User: The target is a bacterial nucleotidyltransferase.

Target sequence: MRRDARAYLWDIQQAADAIMRFLDGFDPTTFAENELVYSAVERKFEIIGEALGQLAKVDPDLALRVPDMRDIIAFRNVLIHGYAGIEHRRVWDIAQSALPGLRTVVAELLGDLGR

Starting nanobody, numbered sequentially along the chain: QVQLVESGGGLVQTGGSLRLSCAASGRTFSIKKMGWFRQAPGKEREFVSSISVIFMLPFYANSVKGRFTISRDNAKNTVYLQMNSLKAEDTAVYYCAAWVNNVFDIDLVSTVDYWGQGTQVTVSS

Predicted starting complex, target first:
Amino acid sequence: MRRDARAYLWDIQQAADAIMRFLDGFDPTTFAENELVYSAVERKFEIIGEALGQLAKVDPDLALRVPDMRDIIAFRNVLIHGYAGIEHRRVWDIAQSALPGLRTVVAELLGDLGR
Amino acid sequence: QVQLVESGGGLVQTGGSLRLSCAASGRTFSIKKMGWFRQAPGKEREFVSSISVIFMLPFYANSVKGRFTISRDNAKNTVYLQMNSLKAEDTAVYYCAAWVNNVFDIDLVSTVDYWGQGTQVTVSS
Repeated sequence: MRRDARAYLWDIQQAADAIMRFLDGFDPTTFAENELVYSAVERKFEIIGEALGQLAKVDPDLALRVPDMRDIIAFRNVLIHGYAGIEHRRVWDIAQSALPGLRTVVAELLGDLGR
Repeated sequence: QVQLVESGGGLVQTGGSLRLSCAASGRTFSIKKMGWFRQAPGKEREFVSSISVIFMLPFYANSVKGRFTISRDNAKNTVYLQMNSLKAEDTAVYYCAAWVNNVFDIDLVSTVDYWGQGTQVTVSS
């Protein structure tokens, strides 16, 4: 249980950090015009949502401490099953608004689990 | 402070439709999520639907899924509840809700920070 939860939290952290690196130097307009970058960012959000969904299965109380948990899991489903796709500006806005809080809490939870 | 004002309630026949609106004013920048609860006479207030400000993703109670649609106009800080295929069981006072401190991302009455005054929806045969 704890080892599985640490692994999922680690996956979330790595994916969130990668998004921050991918977005460096972009603005909402240049991001939306760059298929390579927005595809990479969307894939990382899918990874975050999957790992968080798995965390919720193995440790639901811990998963609930992750901010926007339900929204992030549902966002993965939109990205995977999006018939018409998603506006890339919305992906940008979600990254700017949700990632800082997510990264902070995940780091805290990993620290707690490590000691 | 946040103020919520509902409108759009009324009397409608079974199978009919209504659209509720809830306009938020005051310190609206702090709102993370808005939604709707309802309370039938003699019943506890129950969750109907919510939508997050950032993700714009809707959530629904099972009893209304497929019949009700929540949406938000971010520019006006207004949420809408389109209610279709209305049933007698949908008769209730509908309350707009706003969350500013939804740390656990849970749609319970106890987690709501601001309520509207309510609007009556009555579904008759």

Reply: All structures and binding outcomes here are computed predictions, with no experiments behind them.

User: If the nanobody's I54L variant were made, would it lose grip on the target?

Reply: No, its predicted grip stays about the same. In CDR2, Ile54 rests against the target's Ile94 and Ser97. Leucine keeps both and adds Asp93 without evident benefit, so the starting design remains the current lead.

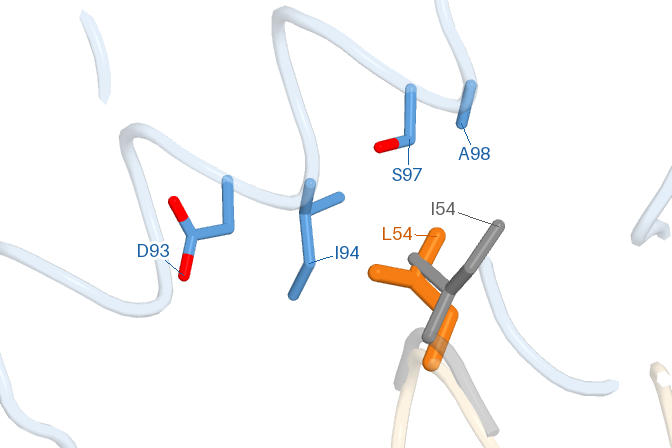
I54L beside target Asp93, Ile94 and Ser97, with the old side chain gray, the new orange and target residues blue. These views use one predicted model apiece and draw its polar contacts as dashes; the discussion ignores those that don't recur across predictions.

User: Evaluate L57Y with F59L: better binder, worse binder, or equivalent?

Reply: A far worse binder, as predicted. These CDR2 residues together cover the target's Arg70, Asp71, Ala74 and Phe75. The candidate has no reliable modelled placement, and neither change can be blamed alone.

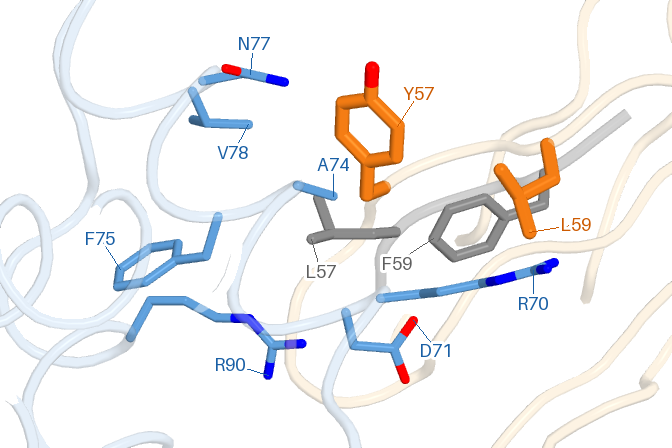
L57Y and F59L near target Arg70, Asp71, Ala74 and Phe75.

User: True or false: L57R with F104M would boost affinity.

Reply: False; predicted affinity drops sharply, leaving no dependable pose. Leu57 lies against the target's Ala74 and Phe75, while Phe104 in CDR3 only grazes target Leu64. Arginine may suit that nonpolar patch poorly, but its effect is not isolated.

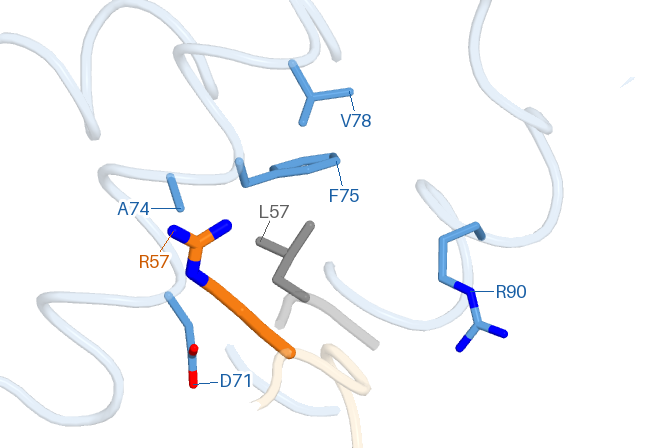
L57R near target Asp71, Ala74 and Phe75.

User: What is the net effect of M56G on binding?

Reply: No net effect is predicted. Methionine and glycine at this CDR2 position both just brush the target's Arg90, so the side chain seems to contribute little. Met56 stays.

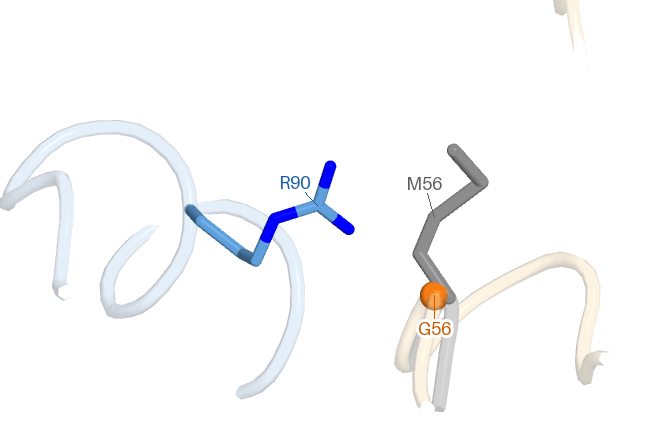
M56G beside target Arg90.

User: Would F59N with D107E loosen the grip?

Reply: No, the modelled grip is about level. Asn59 gives up the ring's packing on target Arg70, Asp71 and Ala74, and Glu107 in CDR3 loses the salt bridge to Arg70. New contacts may compensate: binder Lys33 pairs with target Asp71, and binder Asn102 hydrogen-bonds to the target backbone. Neither change is kept.

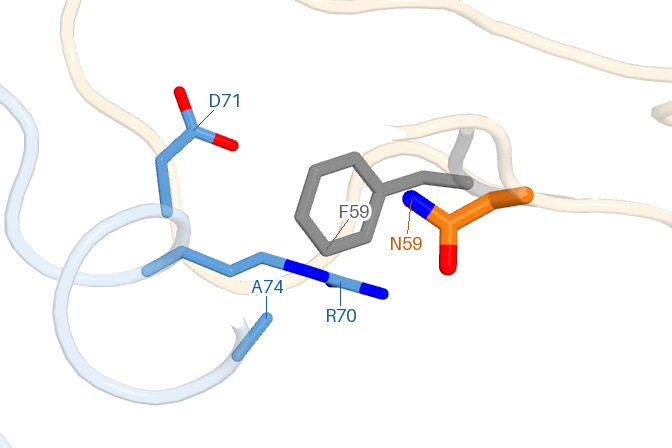
F59N near target Arg70, Asp71 and Ala74.

User: Is F55M better, worse, or equivalent?

Reply: Far worse in the prediction. Phe55 in CDR2 nestles among the target's Asp68, Asp71, Ile72, Phe75, Ile94 and Ala98. Methionine yields no trustworthy pose, suggesting that a flexible chain cannot replace the broad ring.

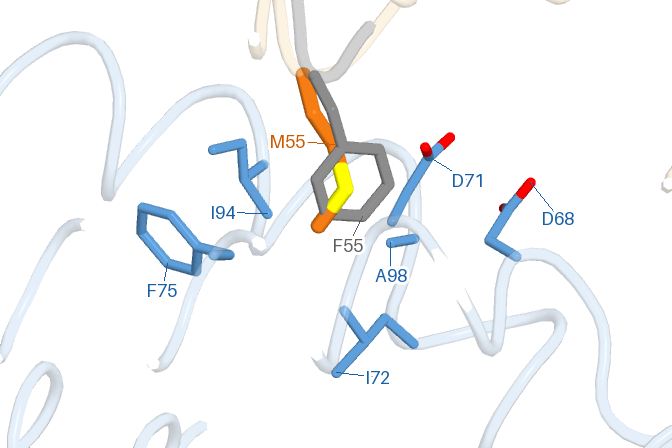
F55M among target Ile72, Phe75, Ile94 and Ala98.

User: True or false: F55L would raise affinity.

Reply: False; expected affinity falls steeply, and the binder's placement becomes uncertain. Leucine is hydrophobic but smaller, and probably underfills the space between target Ile72, Phe75 and Ile94.

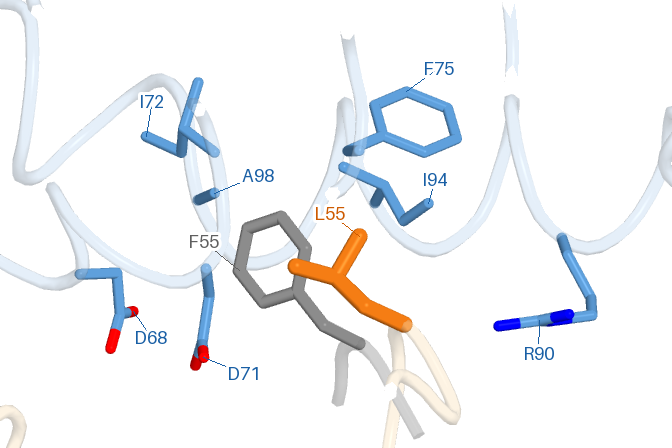
F55L among target Ile72, Phe75 and Ile94.

User: What is the net effect of L57F with D107K?

Reply: A net loss in predicted binding, with no clear pose. Phenylalanine may crowd the target's Ala74 and Phe75, while lysine replaces a salt bridge to target Arg70 with a like charge. Either could be responsible.

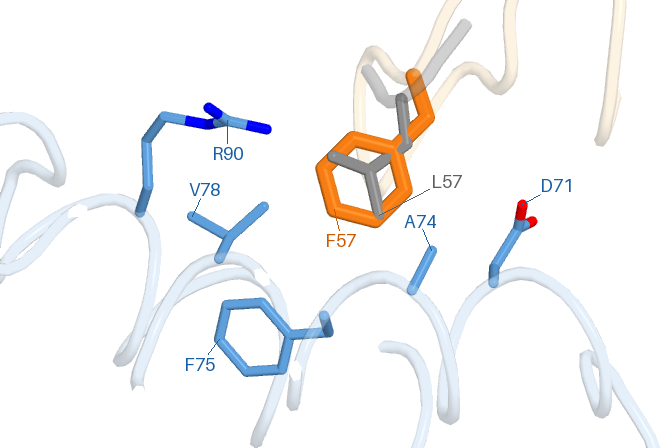
L57F near target Asp71, Ala74 and Phe75.

User: Would the K33R variant lose grip?

Reply: No, its predicted grip tightens, and it becomes the current lead. Lys33 in CDR1 sits near the target's positive Arg70, whereas arginine forms a salt bridge with neighboring Asp71, plausibly through its longer reach. Binder Ser52 also gains a hydrogen bond to Asp71. Binder Asp105 loses its bonds to Arg70 but escapes Asp71's like charge.

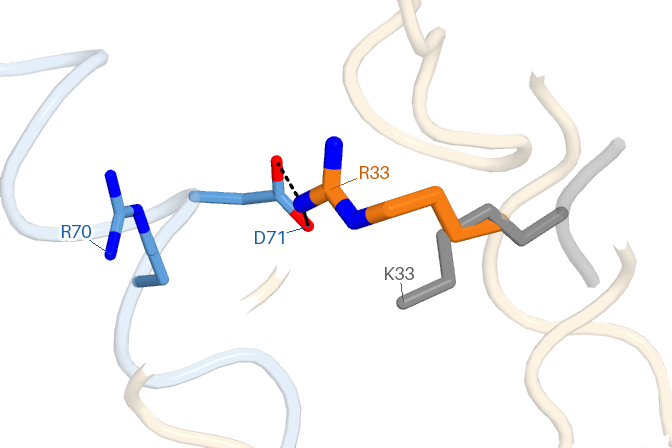
K33R beside target Arg70 and Asp71.

User: Evaluate I106S: better, worse, or equivalent?

Reply: Equivalent, by prediction. This CDR3 position trades packing on the target's Arg70 for a hydrogen bond to it. Binder Asp107 gains a salt bridge there, but hydrogen bonds from binder Ser52 and Phe104 disappear. The exchanges seem to cancel, and Ile106 stays.

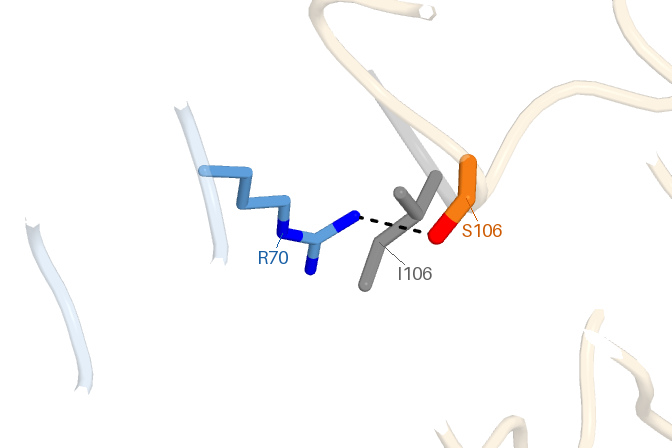
I106S beside target Arg70.

User: True or false: N102D with F104L would boost affinity.

Reply: False; computed affinity goes down. Asn102 hydrogen-bonds to the target backbone at Leu64, Val66 and Asp68; aspartate keeps only the last bond and brings a like charge near Asp68. Leu104 retains target Leu64 and Met69 but loses the ring's contacts with target Ala56 and Pro60. Both CDR3 changes may cost something.

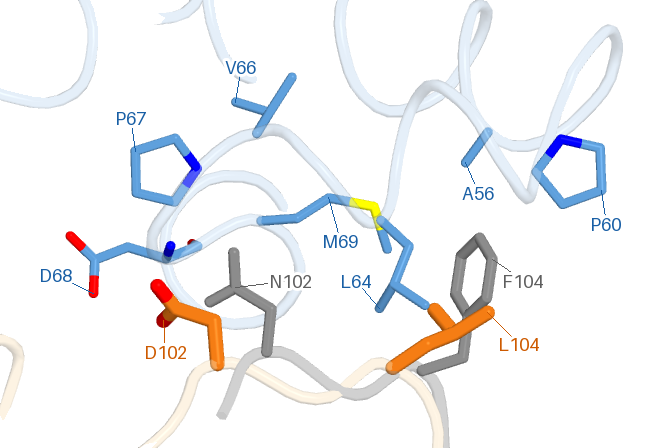
N102D and F104L near target Pro60, Leu64, Asp68 and Met69.

User: What does S52T do to binding overall?

Reply: It brings a large predicted loss. Ser52 in CDR2 hydrogen-bonds to the target's Asp71. Threonine retains a hydroxyl yet gives no reliable pose, perhaps because its extra methyl lacks room.

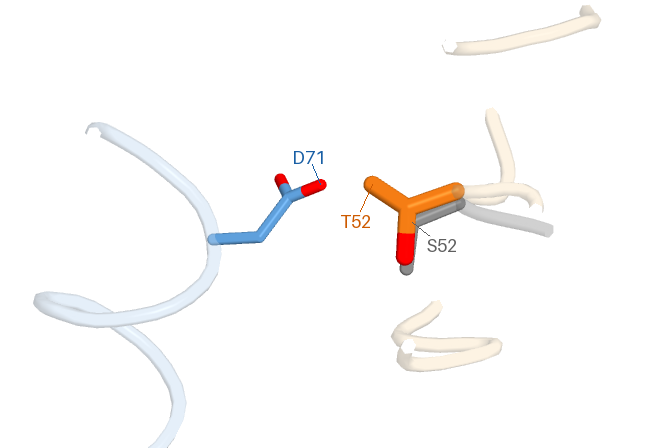
S52T beside target Asp71.

User: Would I106F weaken the grip?

Reply: No, the modelled grip tightens greatly, making this the current lead. Like isoleucine, the ring lies against the target's Arg70, and an aromatic face may suit arginine's flat, charged group better. Binder Asp107 gains a salt bridge to Arg70 and binder Phe59 meets target Asp71, although binder Ser52, Phe55 and Asn102 lose hydrogen bonds.

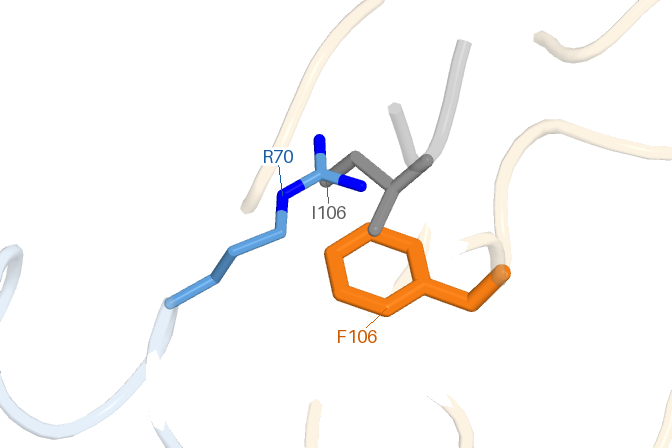
I106F beside target Arg70.

User: Evaluate F55L on this lead: better, worse, or equivalent?

Reply: Again far worse in the prediction. The ring's contacts around target Ile72, Phe75 and Ile94 give way to an uncertain placement. Gains elsewhere apparently cannot make up for losing it.

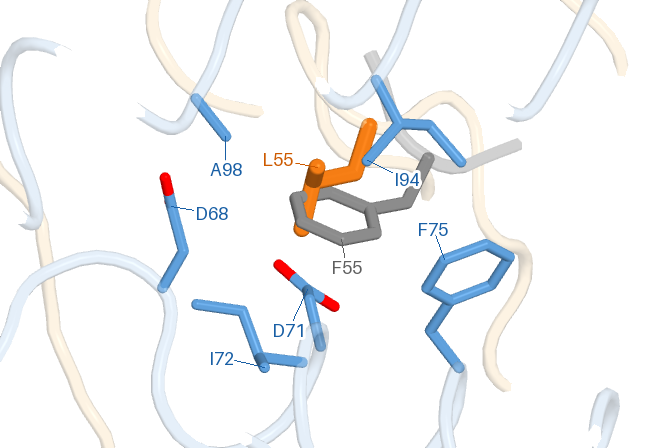
F55L among target Ile72, Phe75, Ile94 and Ala98.

User: True or false: S52K would improve affinity.

Reply: False; predicted affinity drops heavily. Ser52 now only skims the target's Asp71, while lysine presses against it and forms a salt bridge with target Asp68. These favorable-looking contacts do not explain the loss.

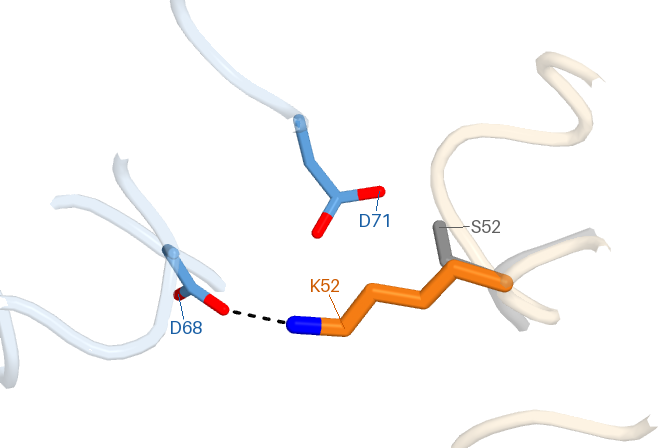
S52K near target Asp68 and Asp71.

User: What is the net effect of I54L with L57T?

Reply: A net gain in predicted binding, and both changes join the current lead. Thr57 keeps contact with the target's Ala74 and Phe75 and adds a hydrogen bond to Asp71. Leu54 adds packing on target Asp93 and a backbone hydrogen bond to target Arg90, which binder Met56 now rests against. The earlier neutral I54L result hints that threonine matters, but the pair may work together.

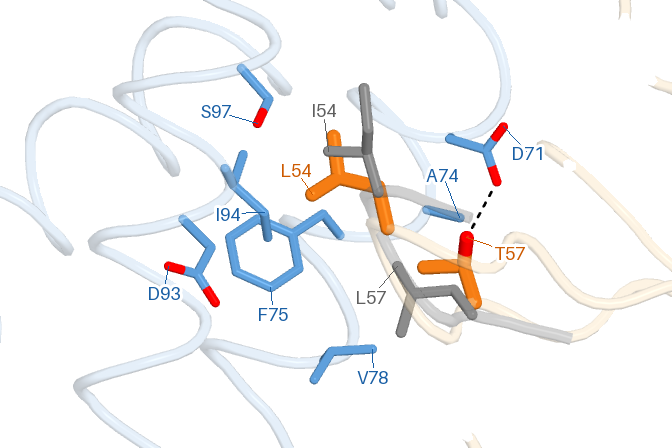
I54L and L57T near target Asp71, Ala74, Phe75, Asp93 and Ile94.

User: Would an N102S variant lose grip?

Reply: No, its expected grip holds about steady. Asn102 by now makes only glancing contact with the target's Asp68. Serine hydrogen-bonds to it, perhaps merely replacing a bond to water, and is not carried forward.

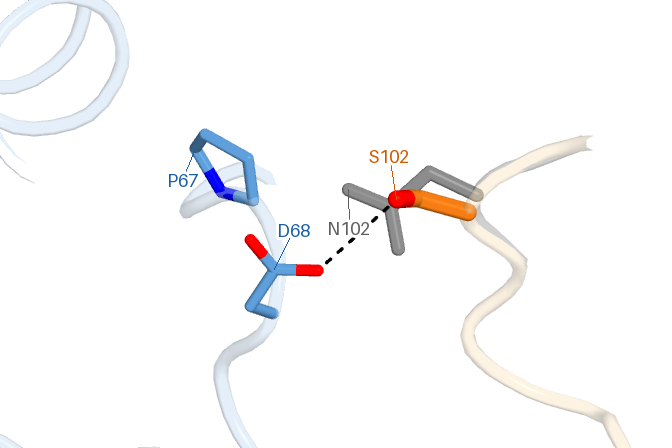
N102S beside target Pro67 and Asp68.

User: Is N102S with F106Y better, worse, or equivalent?

Reply: Worse, as modelled. Tyr106 stays against the target's Arg70 and adds a hydrogen bond, while Ser102 has no lasting target contact. Since N102S alone is neutral, tyrosine is the likelier cause, possibly because its hydroxyl is costly to bury.

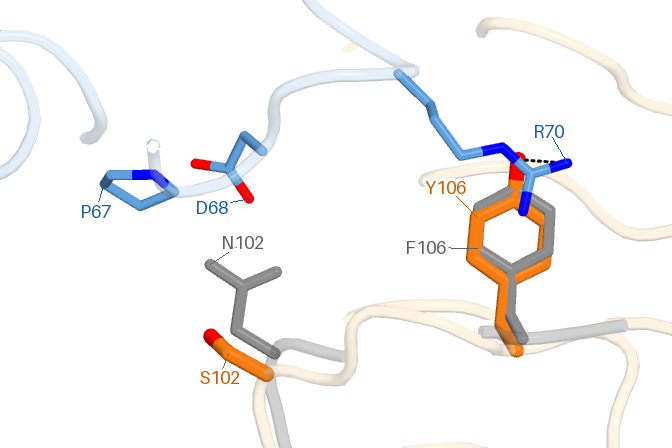
N102S and F106Y near target Pro67, Asp68 and Arg70.

User: True or false: F55D with D107T would boost affinity.

Reply: False; predicted affinity plunges, with no credible pose. Aspartate puts a charge where Phe55 fills a largely hydrophobic site, and threonine cannot keep the salt bridge to target Arg70. Earlier candidates make position 55 the main suspect, though this one does not separate the changes.

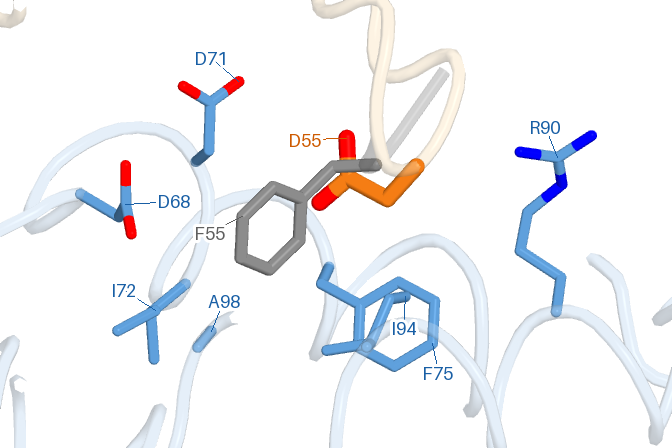
F55D, laid onto the earlier design's pose, among target Ile72, Phe75 and Ile94.

User: Which design is best overall, and what does this target want?

Reply: The best carries K33R, I54L, L57T and I106F, and is predicted to bind far better than the start, with a confidently modelled interface.

Final sequence: QVQLVESGGGLVQTGGSLRLSCAASGRTFSIKRMGWFRQAPGKEREFVSSISVLFMTPFYANSVKGRFTISRDNAKNTVYLQMNSLKAEDTAVYYCAAWVNNVFDFDLVSTVDYWGQGTQVTVSS

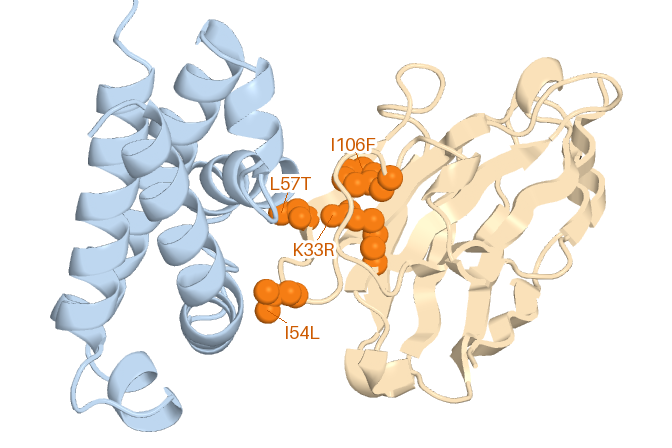
The final complex, with the target pale blue, the binder pale orange and side chains that differ from the start as orange spheres.

The predictions favor phenylalanine at binder position 55, among target Ile72, Phe75 and Ile94, and at binder position 106, against target Arg70. They favor complementary partners for the target's adjacent charges: Arg33 and Thr57 for Asp71, and Asp107 for Arg70. The binder's Leu54, Phe59 and Phe104 supply the surrounding packing, while positions 56 and 102 each tolerate a smaller residue.

They disfavor replacing Phe55, even with another hydrophobic residue, and enlarging Ser52. Tyrosine at 106 and bulky residues at 57 also look unfavorable, though these appear only alongside other changes. An extra hydrogen bond or salt bridge does not by itself improve predicted binding; the side chain apparently has to fit its site as well.